Mutations in a Minibinder Against a BrnT Family Toxin

The site examined here posed a mixed chemical problem: greasy side chains and a proline lay beside acidic residues and stretches of exposed backbone. A binder therefore had to bury hydrophobic surface while also satisfying charge and hydrogen-bonding groups. The target was a bacterial BrnT family toxin, and the binder was a minibinder of 93 residues. All structures and outcomes below were computed, not measured, so every statement about binding is a prediction.

Target sequence: MLDFEWDEQKAAANLAKHGVSFAAASAVFLDPFAVDIEDRSMDYGEIRRRIIGLASGLFLTVAYTERGDAIRLISARRSTRTERQAYETANR

Starting binder sequence: MEESEEERRKRREEMLEALEELKEALREILEENEDDDDEAIEKAAKVFKKYAPSNGFKMVYDRLAKKADSVEELIESLLEFLDLMEEFVKELQ

The two are predicted to dock like this:
């Protein structure tokens, strides 16, 4: 089973800004059609990744990193049109 | 380009079939492999690649493989995760 973690202060800010809870966003990792992308803007010794997928009928883009045995959520928002197209193209 | 509802339903059904085939193949590897962990790991990776529709599957496989202490633990973890994915896909309908 995947273990998720996050900074609660960042989760609250993300919810206020984007309307997306981190708990709901974690469901994108269950989407077998999800697209996972390494983020080249890595800083501070962490490799960041983005996953584009469905959760509760919405296309979400979730930024995350791997911390030990857990997936650490950094931000979550609705996917852009380009990101949704990447999801659809990869799954054709 | 937006898919029709019928196309999405057909893709979900194909995914459910692929997930079940993947689970069956993983169970067979566990039954056939008595003491050759390296061979069983290679077989599991090949089966996963054959049925994985997206690179999101690869992230899950890589993480579970890194965490597992044995081939048996890896396969059991994969089977558990595949059960969750099947539930997710069924609820999309």
């Amino acid at each position: 089973m995947l273990d998720f973690e996050w900074d609660e202060q960042k989760a609250a800010a993300n919810l206020a800004k984007h309307g997306v809870s981190f708990a709901a966003a974690s469901a994108v990792f269950l989407d077998p059609f999800a697209v996972d992308i390494e983020d080249r803007s890595m800083d501070y010794g962490e490799i960041r990744r983005r996953i584009i997928g469905l959760a509760s009928g919405l296309f979400l883009t979730v930024a995350y990193t791997e911390r030990g045995d857990a997936i650490r959520l950094i931000s979550a928002r609705r996917s852009t049109r380009t990101e949704r197209q990447a999801y659809e193209t990869a799954n054709r | 380009m937006e898919e029709s509802e019928e196309e999405r339903r057909k893709r979900r059904e194909e995914m459910l079939e692929a997930l079940e085939e993947l689970k069956e193949a993983l169970r067979e590897i566990l039954e056939e492999n008595e003491d050759d962990d390296d061979e069983a790991i290679e077989k599991a990776a090949k089966v996963f690649k054959k049925y994985a529709p997206s690179n999101g599957f690869k992230m899950v496989y890589d993480r579970l493989a890194k965490k597992a202490d044995s081939v048996e633990e890896l396969i059991e973890s994969l089977l558990e995760f595949l059960d969750l994915m099947e539930e997710f896909v069924k609820e999309l309908q």

In the starting model, three binder helices and one loop met the target. On helix 1, R11 and M15 packed on target F33, and R11 also hydrogen-bonded to the backbone of N91. The loop residue S54 and the helix 3 residue N55 hydrogen-bonded to target backbone near A34 and D36. Further along helix 3, F57 packed on P32, M59 on F29 and I71, R63 paired with E66, and K67 paired with D3. Helix 4 laid F81, L84, M85, F88 and V89 over a greasy patch centred on target L30 and P32.

1. The M1L, R63V variant's engagement with the target likely faded, and the starting design was kept. Binder M1, at the chain start, had only grazed target E88 and R92. R63, on helix 3, had paired with E66 and hydrogen-bonded to the backbone of G68, D69 and A70. The model found no reliable placement for the variant. Valine's lack of charge may have contributed, but the two mutations were not separated.

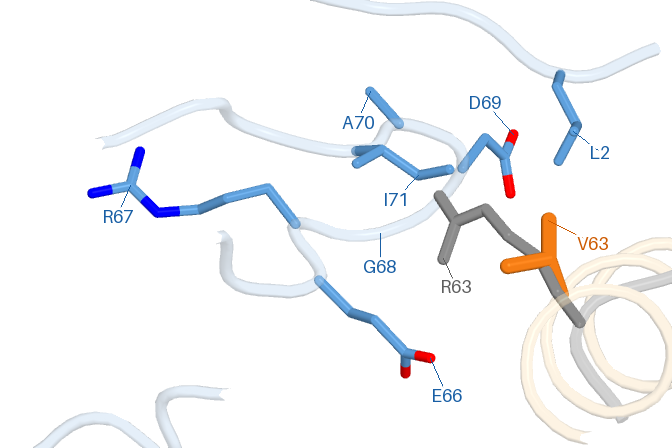
Close-up of R63V near target residues L2, E66, D69 and I71, with the old side chain in gray, the new one in orange and the target's residues in blue. Each close-up shows one of several predicted models, with close polar atoms joined by dashes; a bond that most other predictions lack is treated as absent in the text.

2. Put simply, N55W was predicted to make this binder stick to the target less tightly, and it was not carried forward. N55, at the start of helix 3, had used its side chain to hydrogen-bond to the backbone of target D36. No dependable pose emerged with tryptophan. Its bulk, and the loss of asparagine's amide, probably suited this polar spot poorly.

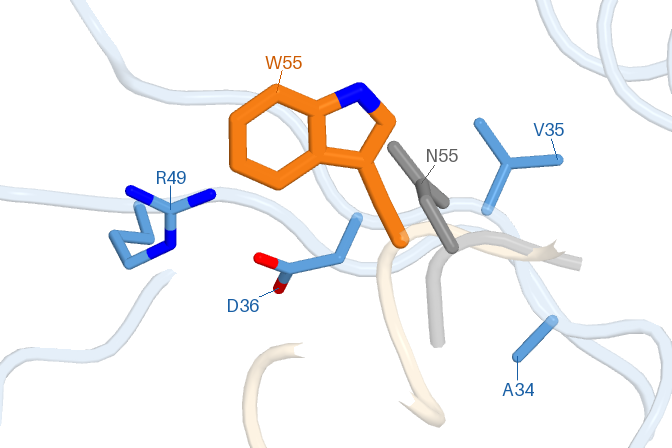
Close-up of N55W near target residues A34, V35, D36 and R49, with the variant laid onto the earlier design's pose.

3. Predicted effect on affinity, M1F: none expected. The best design so far stayed as it was. Binder M1 had made only slight contact with target E88 and R92, and F1 made no lasting contact at all. With so little at stake here, a larger aromatic side chain probably had little to change.

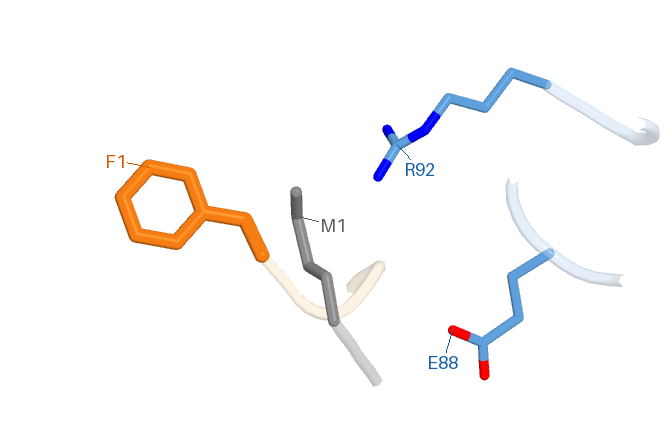
Close-up of M1F near target residues E88 and R92.

4. It was the M85F, F88L variant whose binding was assessed next, and that binding was predicted to be weaker than that of the best design so far, which was retained. Both residues lay on helix 4. M85 had packed on target P32, and F88 had covered L30, D31, P32 and L54. The variant's pose could not be trusted, so its new contacts are unknown. The exchange of sizes may have disturbed the packing, but neither mutation can be blamed alone.

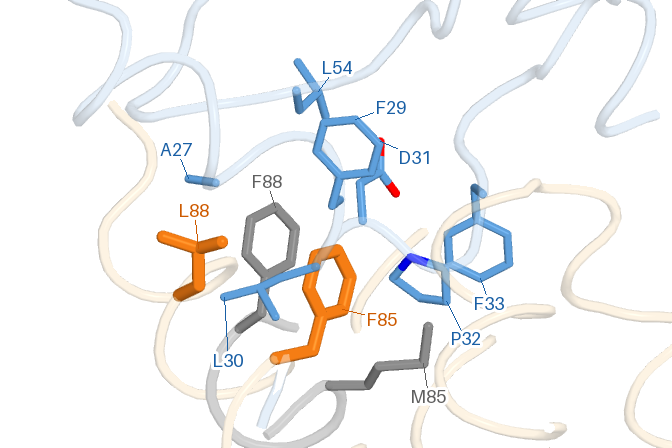
Close-up of M85F and F88L near target residues L30, D31, P32 and L54.

5. As a result of P53D and L84V, predicted affinity decreased by a large margin, and neither mutation was kept. P53, in the loop before helix 3, had lightly touched target P32, while L84, on helix 4, had packed on L30. No credible pose was obtained. Valine is smaller than leucine and aspartate brings a negative charge near an acidic region; either could have contributed.

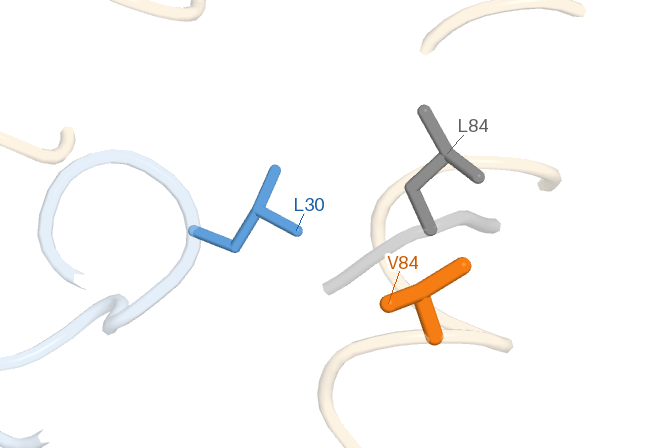
Close-up of L84V near target residue L30.

6. With E80R in place, the target was predicted to be engaged as well as by the best design so far, which remained unchanged. On helix 4, E80 had only brushed target M1, whereas R80 packed against it more fully. Because M1 has an uncharged side chain, reversing the binder's charge probably mattered little.

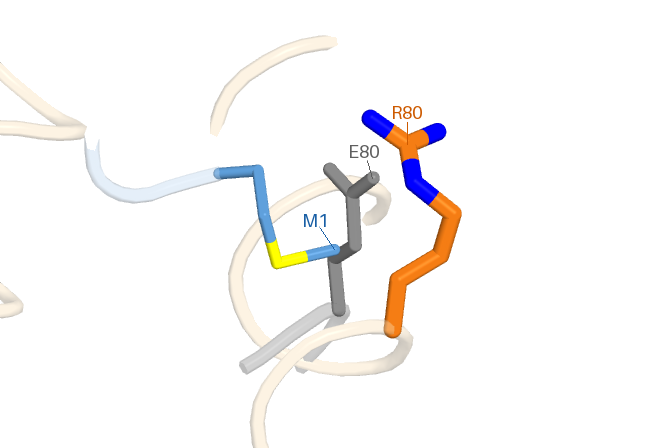
Close-up of E80R near target residue M1.

7. The R11A, P53D variant's engagement with the target likely faded, and the best design so far was retained. R11, on helix 1, had packed on target F33 and hydrogen-bonded to the backbone of N91; P53 had lightly touched P32. The variant had no reliable pose. Alanine lacks arginine's length and charge, which may have mattered, but P53D was present too.

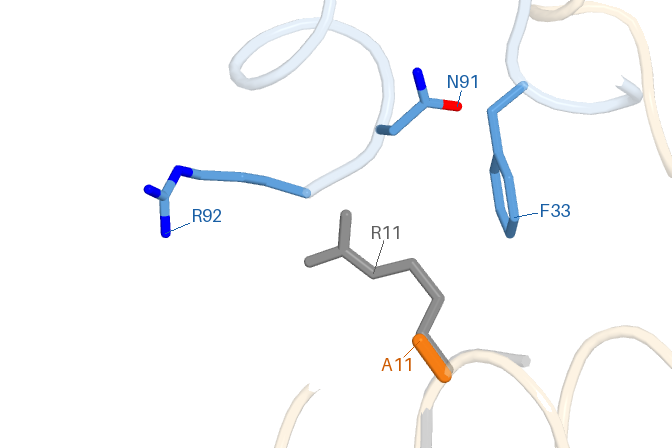
Close-up of R11A near target residues F33, N91 and R92, with the variant laid onto the earlier design's pose.

8. Put simply, R11Y was predicted to make this binder stick to the target less tightly, and it was set aside. The same arginine was replaced here on its own, putting its contacts with target F33 and the N91 backbone at risk. The model did not settle on a placement. Tyrosine could in principle stack on F33, but it lacks arginine's positive charge and flexible reach, a plausible reason for the loss.

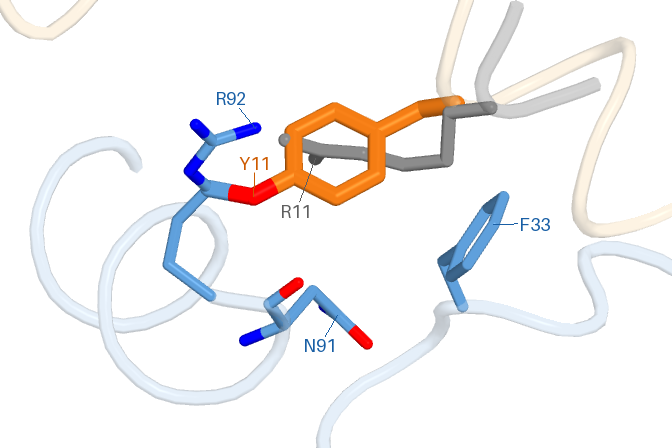
Close-up of R11Y near target residues F33, N91 and R92.

9. Predicted effect on affinity, G56H: strongly beneficial. This variant became the best design so far. G56, near the start of helix 3, had no side chain and only grazed target A34 and D36. H56 packed on F29, A34 and I51 and hydrogen-bonded to the backbone of F29. Histidine is both aromatic and polar, which probably suited a spot offering greasy surface beside open backbone. S54 lost its hydrogen bond to the P32 backbone, while K67 gained one to the backbone of M1.

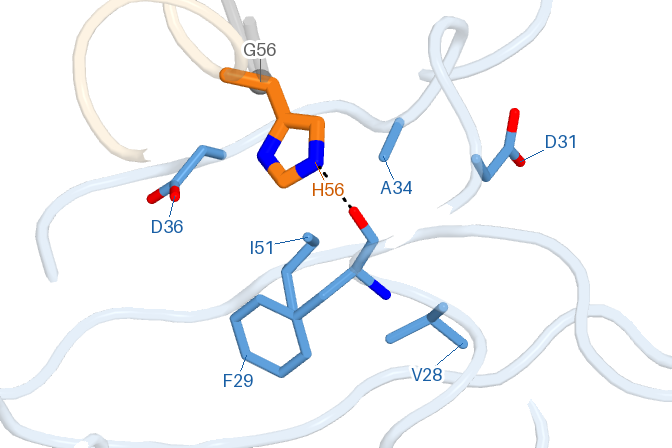
Close-up of G56H near target residues V28, F29, D31, A34, D36 and I51.

10. It was the R63V variant, now built with H56 present, whose binding was assessed, and that binding was predicted to be on par with that of the best design so far, which was not replaced. V63 still packed on target L2 and D69 but gave up the salt bridge with E66 and the hydrogen bonds to the backbone of G68, D69 and A70. M59 gained packing on Y64 and E66, which may have offset part of the loss.

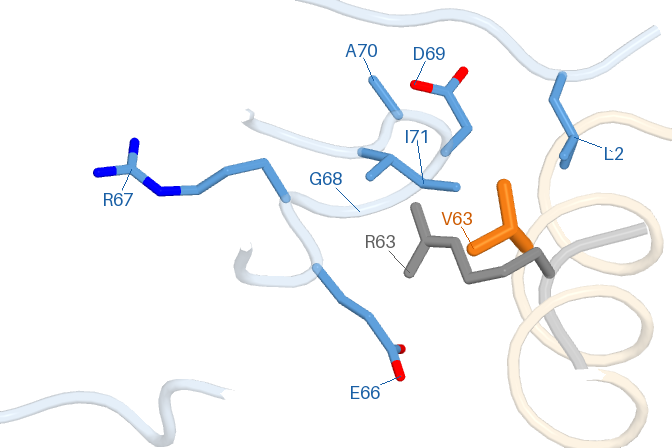
Close-up of R63V near target residues L2, E66, G68, D69 and A70.

11. As a result of S54I, predicted affinity decreased, and the best design so far was kept. In that design, the loop residue S54 made only slight contact with target A34; I54 made none that lasted. R63 gained packing on I71, evidently without compensating. Isoleucine's greater bulk and lack of a polar group probably fitted this place less well.

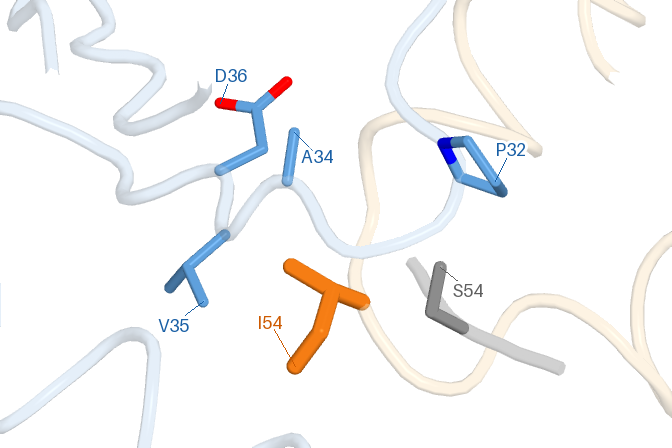
Close-up of S54I near target residues P32, A34, V35 and D36.

12. With F81I in place, the target was predicted to be engaged worse than by the best design so far, and the mutation was dropped. F81, on helix 4, had packed on target L2 and L30; I81 kept only L30. The whole pose shifted as well. R11 lost N91, M15 lost P32, and binder E3 came near E88, which carries the same charge. Isoleucine's smaller, non-aromatic side chain probably filled the patch less completely.

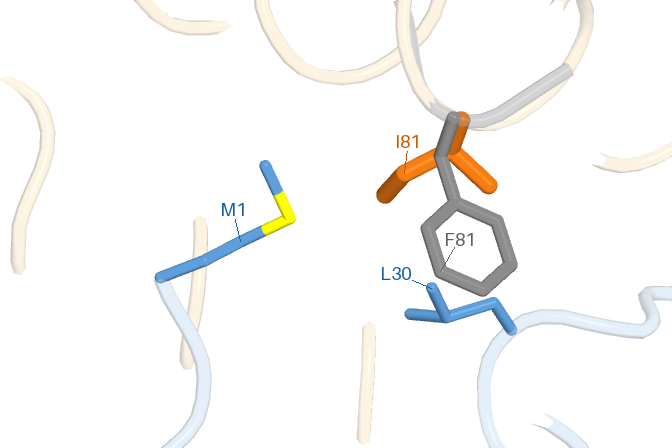
Close-up of F81I near target residues M1 and L30, with the old binder laid onto the new pose.

13. The S54D, F57K variant's engagement with the target likely faded, and neither mutation was carried forward. D54 still grazed target A34 and K57 still packed on P32, while M59 and R63 gained packing on Y64 and I71. The listed contacts therefore do not explain the decline. Placing charge at either position may have been unfavourable, but the pair was not separated.

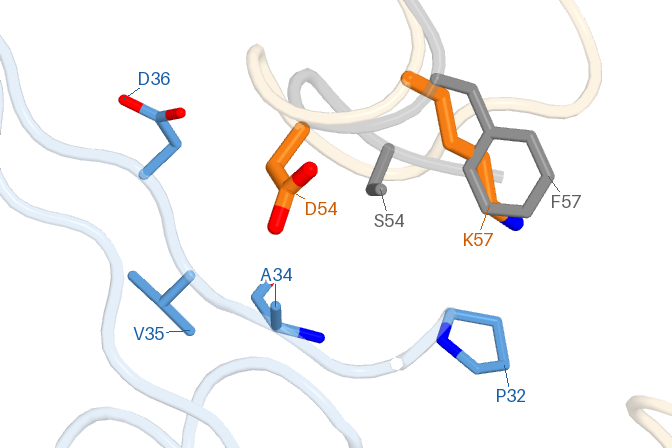
Close-up of F57K and S54D near target residues P32, A34, V35 and D36.

14. Put simply, F57Y was predicted to make this binder stick to the target less tightly, and F57 was retained. This helix 3 phenylalanine had packed on target P32, a contact that Y57 did not hold. S54 moved onto P32 and N55 onto V35, while H56 exchanged A34 for D36. The added hydroxyl probably made the side chain less suited to a greasy contact.

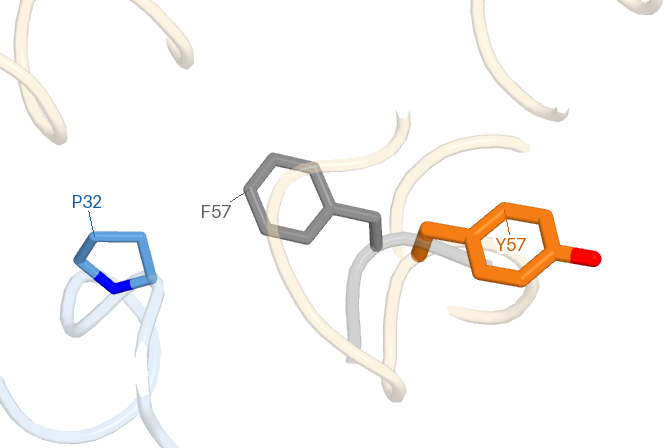
Close-up of F57Y near target residue P32.

15. Predicted effect on affinity, M59A with L84N: detrimental. The best design so far stood. M59, on helix 3, had packed on target F29 and I71, but A59 only grazed D36. On helix 4, L84 had packed on M1 and L30, and N84 kept only L30. Less hydrophobic surface was probably buried, though the share due to each mutation is unknown.

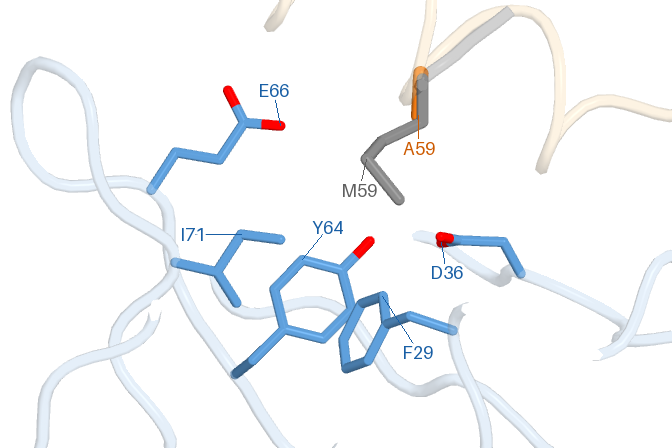
Close-up of M59A near target residues F29, D36, Y64, E66 and I71.

16. It was the M1S, V60I variant whose binding was assessed next, and that binding was predicted to be stronger than that of the best design so far, so it took that place. S1 still only grazed target E88, and now R92. On helix 3, V60 had made no lasting contact, while I60 lightly touched F29. H56 also gained a hydrogen bond to the backbone of D31. Isoleucine's extra bulk may have helped, but the mutations were not tested apart.

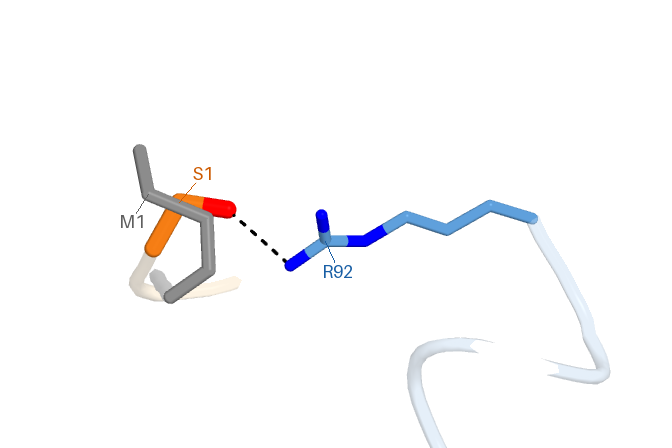
Close-up of M1S near target residue R92.

17. As a result of E3M and R11A, predicted affinity held, and the best design so far was not replaced. M3, near the chain start, packed on target E88 and formed a hydrogen bond to it through its own backbone. A11 kept F33 but lost N91, while R8 gained a salt bridge with E88. These new contacts may have balanced the loss of arginine.

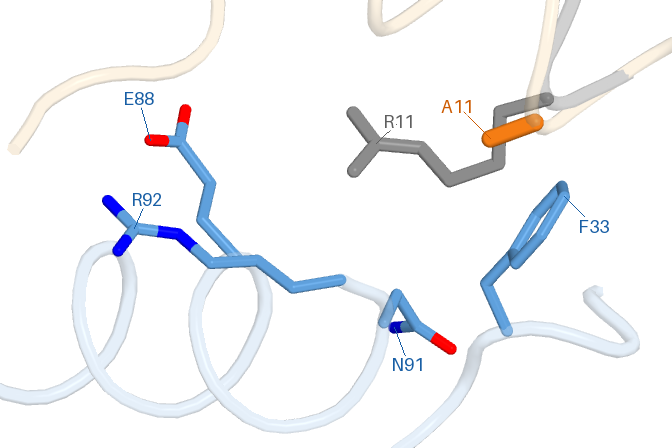
Close-up of R11A near target residues F33, E88, N91 and R92.

The best design overall was therefore the M1S, V60I variant, which also carried G56H. It was predicted to bind far better than the starting design, through a confidently modelled interface.

Final binder sequence: SEESEEERRKRREEMLEALEELKEALREILEENEDDDDEAIEKAAKVFKKYAPSNHFKMIYDRLAKKADSVEELIESLLEFLDLMEEFVKELQ

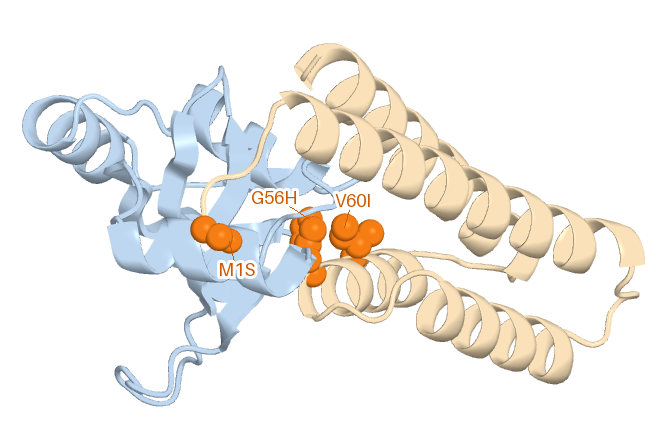
The whole final complex, with the target in pale blue, the binder in pale orange and the side chains that differ from the start as orange spheres.

Taken together, the predictions favoured a binder that covers this target's greasy patch while meeting the neighbouring backbone with polar side chains. The clearest gain came at position 56, where histidine did both. Beside it, the predictions favoured asparagine at 55 over bulky tryptophan, and small, polar serine at 54 over isoleucine. Phenylalanine was favoured at 57, against target P32, and at 81, against L2 and L30; added polarity at 57 and reduced size at 81 are best avoided.

Other lessons are less certain. Large hydrophobic side chains appeared to suit 59, 84, 85 and 88, but changes there were tested only in pairs. P53D appeared only in losing pairs, so it is a doubtful choice rather than a proven fault. Arginine at 11 was favoured over tyrosine, yet alanine was tolerated alongside E3M. Arginine at 63 matched the acidic E66, but valine cost nothing evident once H56 was present. K67, which paired with D3, was never varied. Positions 1 and 80 touched the target only lightly, and the single mutations tried there changed little.